Nanobody variants against an ester cyclase

The target is an ester cyclase with this sequence: MDNGDLEKTYRSYIAVLNDRRLDDLDDFVHDQVVYNGEQWSRDKYRSLLAEDTRKIPDLHYEIQLLIADSTHVSCRLWFDCTPQGEFLGIDVAGRRVSFTEHVFYRFRAGRIEEVWSVIDTDGIRRQLAG

The starting binder is this nanobody, numbered sequentially along its chain rather than by an antibody scheme: QLQLVESGGGLVQAGGSLRLSCTASGRTYSMGWFRQGPGKEREFVALIRTEEGYIYYADSVKGRFTISRDNAKNTLYLQMNSLKSEDTAVYYCAADPERADPGPSEYYWGKGTRVTVSS

In silico complex, binder last:
Amino acid sequence: MDNGDLEKTYRSYIAVLNDRRLDDLDDFVHDQVVYNGEQWSRDKYRSLLAEDTRKIPDLHYEIQLLIADSTHVSCRLWFDCTPQGEFLGIDVAGRRVSFTEHVFYRFRAGRIEEVWSVIDTDGIRRQLAG
Amino acid sequence: QLQLVESGGGLVQAGGSLRLSCTASGRTYSMGWFRQGPGKEREFVALIRTEEGYIYYADSVKGRFTISRDNAKNTLYLQMNSLKSEDTAVYYCAADPERADPGPSEYYWGKGTRVTVSS
């Protein structure tokens, strides 16, 4: 799979997340995924994404920067939403926040097998402080 | 200066329906509804991202409420069906006329319209 294929695949994956079509994750994620060094089943990956949309009903994944080669995708994602309680150890309590996630994905045979993710929680804290 | 004018609130029996409207005086990137029930914090109800067209609902209203927008009139609607007593609240229209990326941003808010669901 070349760079164009993974870019198209990743954009389709993001559309699945934004459409809340989490049953379609079988097309994008291997049955086992390493997420920030932890081994997860695809079912666990799916359940955590579902929990995110439950906690943040207006969650929307926007791609601001996307770079892909034949095996990896890197992405800057932007969010502007209202978490309905605690998010990442921060009591957002229904206030509107915007933040970024920087994420790398390793693909094998067209599906995600490893994810490295960092969310800008300091940015969230600064918005809530004032 | 974005202005939001709401209408459609009222008293309705459980199982009934109401339609709320909110007209915006200008362009928005998102518009939505929040509500605040007696003794509760304001909570998210539904939102449209007006450019992309994605629609999001709180779990408590999925399948019962439908949000829609008439872009030509800058008017947001909330069709509320199968109303329950816990839907009693002041409903606030919210809109965002510009995007913050990333950074502090707050919605512009309407004055609210009261919905009372009697059992």

Every structure and outcome here comes from a model's prediction, and none from an experiment.

Problem: In the starting design, binder Y54 rests against target N18 and H60. Is Y54K harmful or helpful?

Solution: Very harmful, the prediction suggests. The variant cannot be placed reliably on the target, so its contacts are unknown. A flexible, charged lysine is probably a poor substitute for a broad aromatic ring.

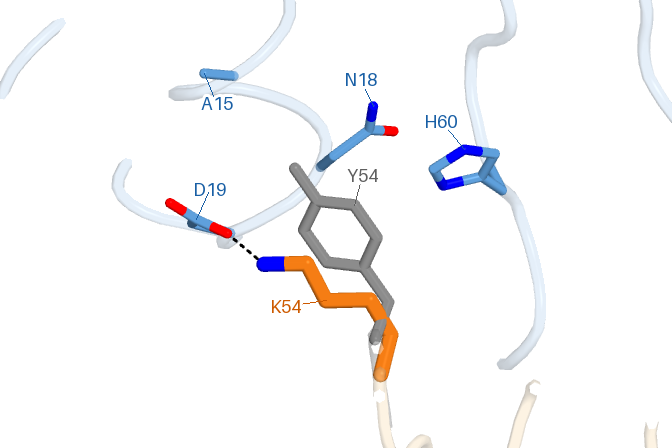
Y54K near target N18, D19 and H60, with the old side chain gray, the new one orange and target residues blue. Only one of the repeated predictions is pictured each time, with dashes for its possible hydrogen bonds; the text follows the consensus of the predictions, so the two can differ.

Problem: Binder P102 lies against target W78, the G103 backbone hydrogen-bonds to target S98, and E106 grazes target R96. What consequence does P102M/G103N/E106L have for binding?

Solution: Predicted binding becomes weaker. No dependable bound structure emerges to explain why, though replacing both a rigid proline and a flexible glycine may reshape this binder loop.

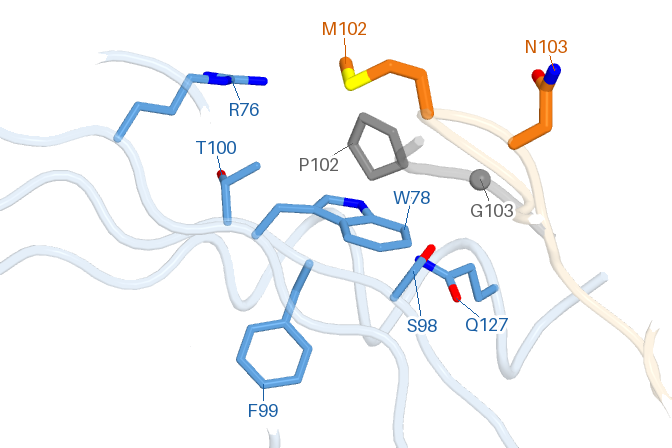
P102M and G103N near target W78, S98 and F99.

Problem: Binder A100 only brushes target W78, while G103 and E106 meet target S98 and R96 as before. Could A100Y/G103T/E106D weaken the interaction?

Solution: Unlikely; it is predicted to stay similar, and the start remains the running best. Y100 hydrogen-bonds to target E62 and lies against Q64 and W78, but T103 loses the bond to target S98. These and other gains and losses may cancel.

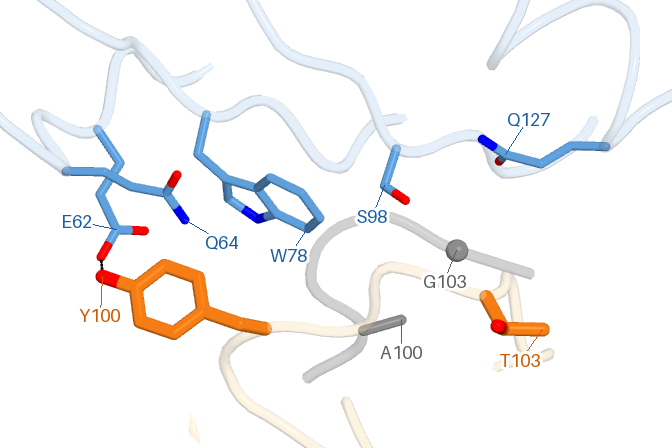
A100Y and G103T near target E62, Q64, W78 and S98.

Problem: Binder R49 leans on target H60, while D101 skims target W78 and P102 rests against it. After R49Y/D101E/P102W, does the binder bind more or less avidly?

Solution: More avidly, by prediction, and this variant becomes the running best. Y49 keeps the H60 contact, while E101 and W102 only graze target Q64 and W78, respectively. Binder Y29 and E52 gain hydrogen bonds to target E62 and H60, and Y54 reaches target D19, though contacts with target P57 and Q84 lapse. The interface may settle differently, but no single mutation can take the credit.

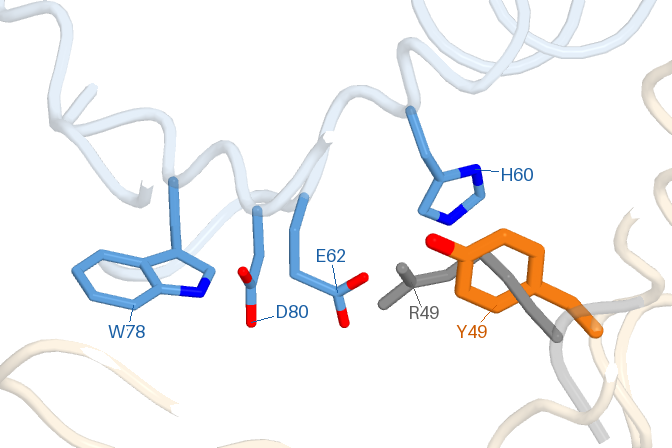
R49Y near target H60, E62, W78 and D80.

Problem: Binder E98 has no lasting contact with the target, and R99 forms a salt bridge with target E62. Does E98Q/R99K leave binding intact?

Solution: Yes, and predicted binding improves, so both mutations carry forward. K99 keeps the salt bridge, Q98 stays unengaged, and the binder's A100 backbone gains a hydrogen bond to target W78. The loop may fit better while keeping a positive charge opposite E62, and either mutation could be responsible.

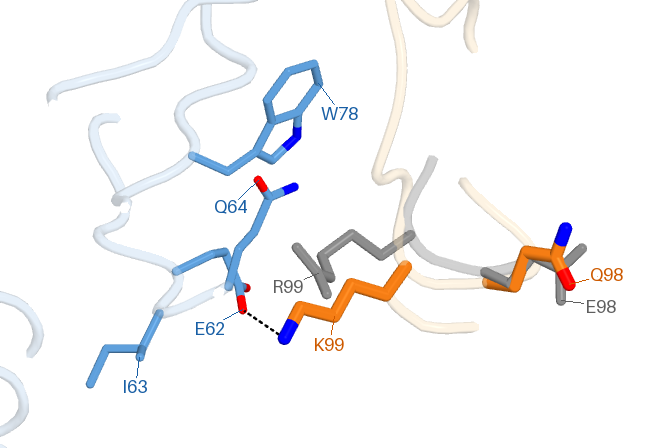
E98Q and R99K near target E62, Q64 and W78.

Problem: Binder G103 still bonds through its backbone to target S98, and E106 skims target R96. Were the binder to carry G103T/E106D, how would it fare relative to the running best?

Solution: Likely worse, according to the model. T103 loses the S98 bond and merely brushes target W78, while D106 stays marginal. Glycine may allow a backbone shape that suits this target strand. The same pair is tolerated alongside A100Y, perhaps because that tyrosine compensates.

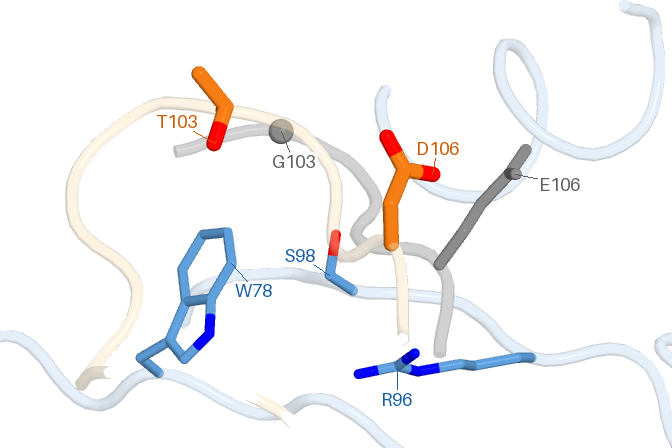
G103T and E106D near target W78, R96 and S98.

Problem: Binder Y54 now lies across N18 and D19 in a target helix and H60 in a target loop. Is Y54L harmful or helpful?

Solution: Harmful, apparently, with a large predicted loss. L54 scarcely reaches those residues, binder Y56 stops resting on H60, and binder Y29 loses its bond to target E62. Hydrophobicity alone seems insufficient without tyrosine's reach and flat face.

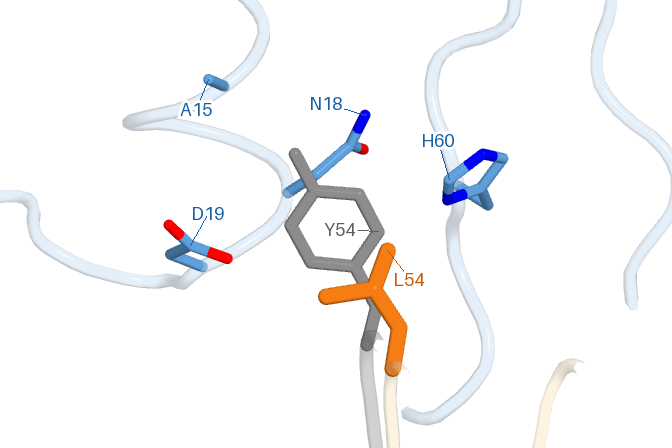
Y54L near target N18, D19 and H60.

Problem: Binder S30 makes no persistent contact with the target. What consequence does S30R have for binding?

Solution: Computed binding becomes stronger, and S30R joins the running best. R30 forms a salt bridge with target D80 and hydrogen-bonds to its backbone. The long, positive side chain apparently spans a gap that serine cannot, outweighing both its closeness to positive target R96 and the loss of a bond from binder S105 to D80.

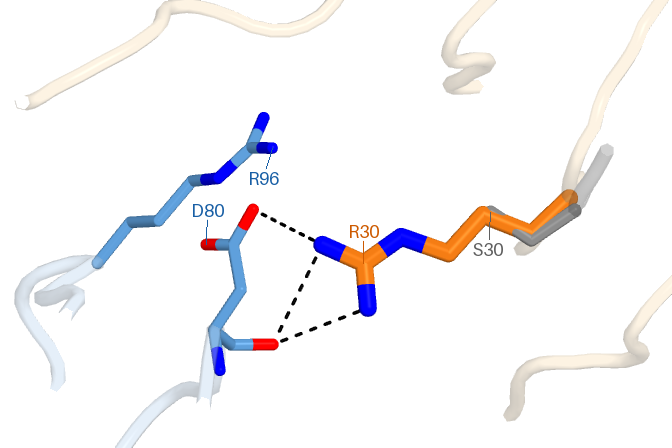
S30R near target D80 and R96.

Problem: With R30 in place, binder Y54 still covers target N18, D19 and H60. Could Y54E weaken the interaction?

Solution: Yes, it is expected to weaken it greatly. E54 retains only the H60 contact. Losing the ring probably costs the fit against the helix, and a negative charge may be unwelcome near target D19.

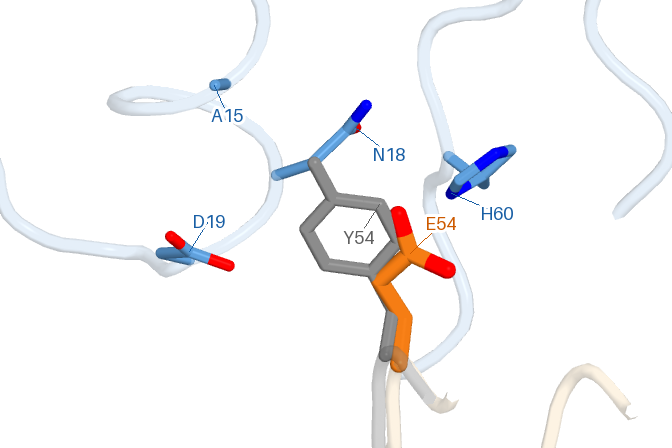
Y54E near target N18, D19 and H60.

Problem: Binder Y49 rests on target H60, Y54 on target N18, D19 and H60, and P104 on target Q127. After Y49D/Y54S/P104N, does the binder bind more or less avidly?

Solution: Far less avidly, the model suggests. N104 still meets Q127, but D49 and S54 both disengage. Binder Y56 loses its packing against H60 and its bond to the N18 backbone, and new contacts with target P57, T82 and Q84 do not compensate. Given the other variants at position 54, losing that tyrosine probably contributes.

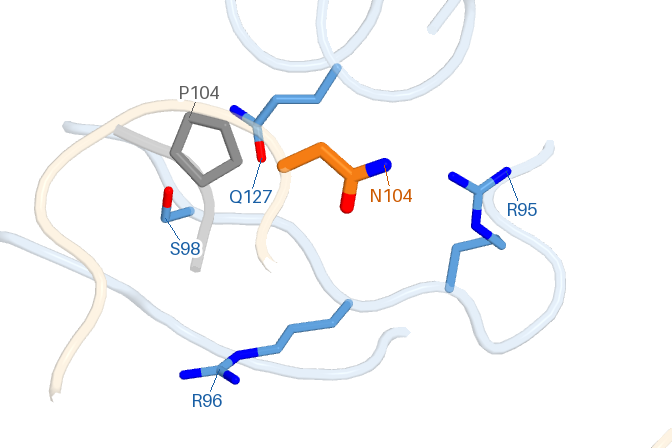
P104N near target R96, S98 and Q127.

Problem: Binder W102 now spreads over the target's strand residues W78, F99 and T100. Does W102P leave binding intact?

Solution: Yes, predicted binding is essentially untouched, and the running best keeps W102. Proline holds on to W78 alone, while binder F44 gains contact with target T82. Tryptophan's wider footprint seems to add little.

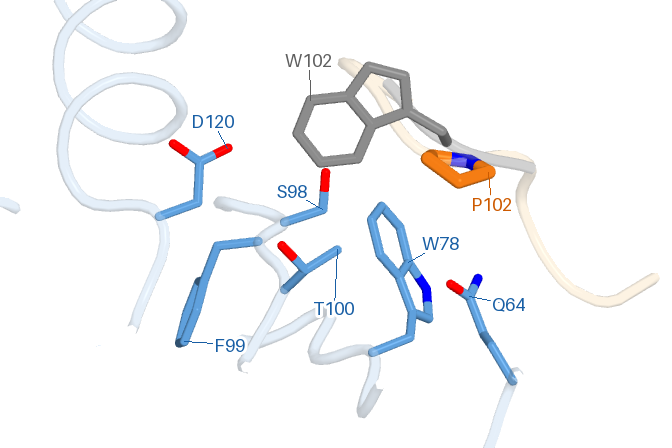
W102P near target W78, F99 and T100.

Problem: Binder D96 forms a salt bridge with target R96, close to the like-charged target D80. Binder E101 grazes target W78, and W102 covers target W78, F99 and T100. Were the binder to carry D96E/E101M/W102V, how would it fare?

Solution: Far worse than the running best, by prediction. E96 keeps the salt bridge and the nearby like charge, M101 brushes target Q64, and V102 loses steady contact altogether. Unlike proline, valine gives up W78, which may matter, though the other mutations could share the blame.

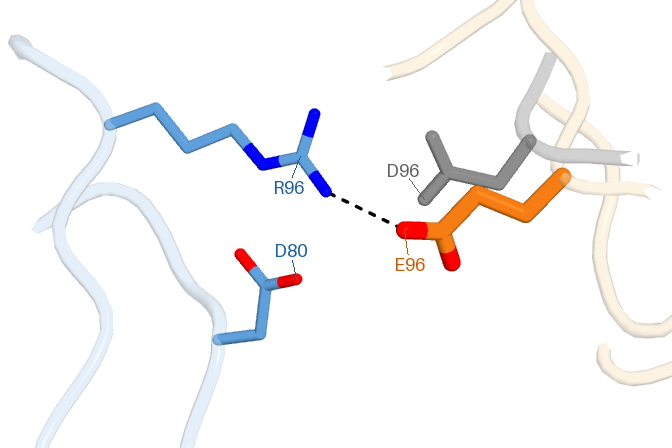
Binder D96E near target D80 and R96.

Problem: Binder S105 makes only glancing contact with target R96. Is S105E harmful or helpful?

Solution: Neither, apparently; modelled binding is similar, and the mutation is not kept. E105 also just skims R96 and forms no salt bridge. An opposite charge nearby seems to offer little unless the groups actually pair.

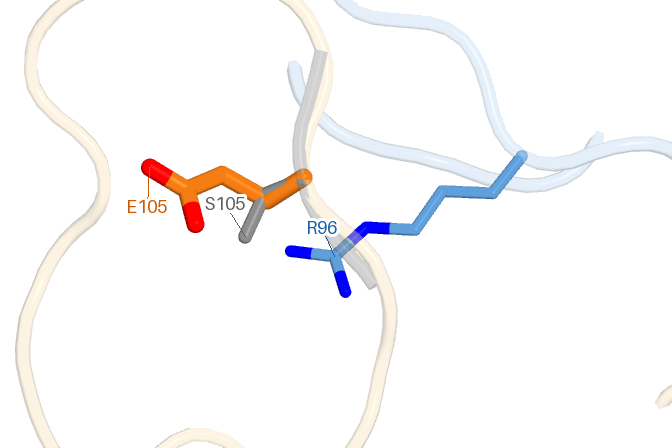
S105E near target R96.

Problem: Binder D96 pairs with target R96, A100 lightly touches target W78 and D80, and E101 grazes W78. What consequence does D96Q/A100M/E101Y have for binding?

Solution: Predicted binding becomes much weaker. Neutral Q96 removes the like charge beside D80 but forfeits the salt bridge. M100 makes a backbone hydrogen bond to W78, and Y101 lies against target Q64. The lost bridge is a plausible cause, although no variant isolates it.

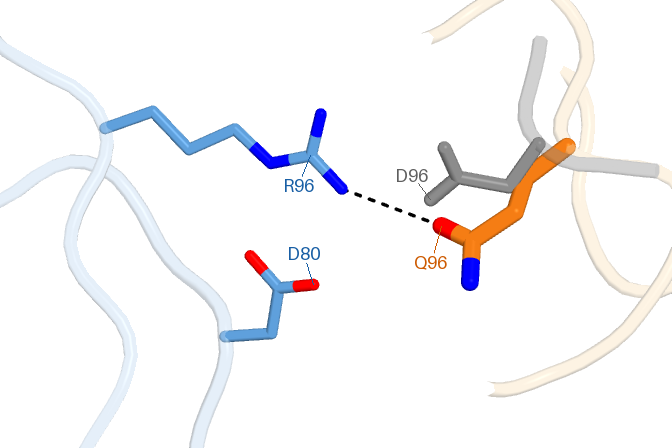
Binder D96Q near target D80 and R96.

Problem: Binder Y49 sits against target H60, E52 now has no stable partner, and W102 covers target W78, F99 and T100. Could Y49R/E52G/W102P weaken the interaction?

Solution: Yes, the model predicts that it does. R49 keeps H60 and adds a salt bridge to target E62, G52 stays unengaged, and P102 retains only W78. Since W102P alone is neutral, the cost probably involves Y49R or E52G. The contacts do not readily explain it.

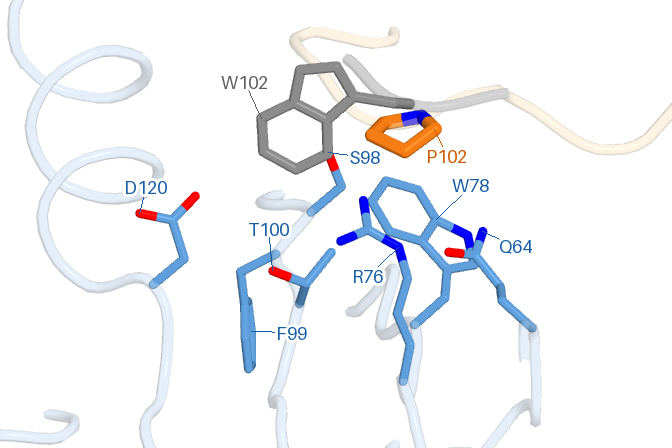
W102P near target R76, W78, F99 and T100.

The best design overall carries S30R/R49Y/E98Q/R99K/D101E/P102W. It is predicted to bind far better than the start, through a confidently modelled interface.

Its sequence is: QLQLVESGGGLVQAGGSLRLSCTASGRTYRMGWFRQGPGKEREFVALIYTEEGYIYYADSVKGRFTISRDNAKNTLYLQMNSLKSEDTAVYYCAADPQKAEWGPSEYYWGKGTRVTVSS

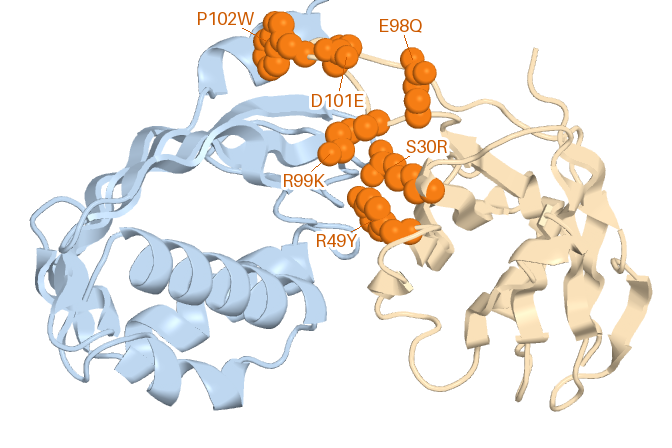
The whole final complex, with the target pale blue, the binder pale orange and the side chains that differ from the start as orange spheres.

Against this target, the predictions favor binder tyrosines at 49, 54 and 56, gathered around target H60, with the latter two also reaching the helix at N18. The evidence is strongest for Y54, whereas Y56 is never varied. They also favor charges that pair directly: binder R30 with target D80, binder D96 with target R96, and binder K99 with target E62. Of these, only R30 is tested alone.

Along the target's strands, the predictions favor tryptophan or proline at binder 102 to meet target W78, and probably glycine at 103 to keep the backbone bond to target S98. They argue against lysine, glutamate or leucine at binder 54 and, less certainly because the mutations come in groups, against neutralizing binder D96 or putting valine at 102.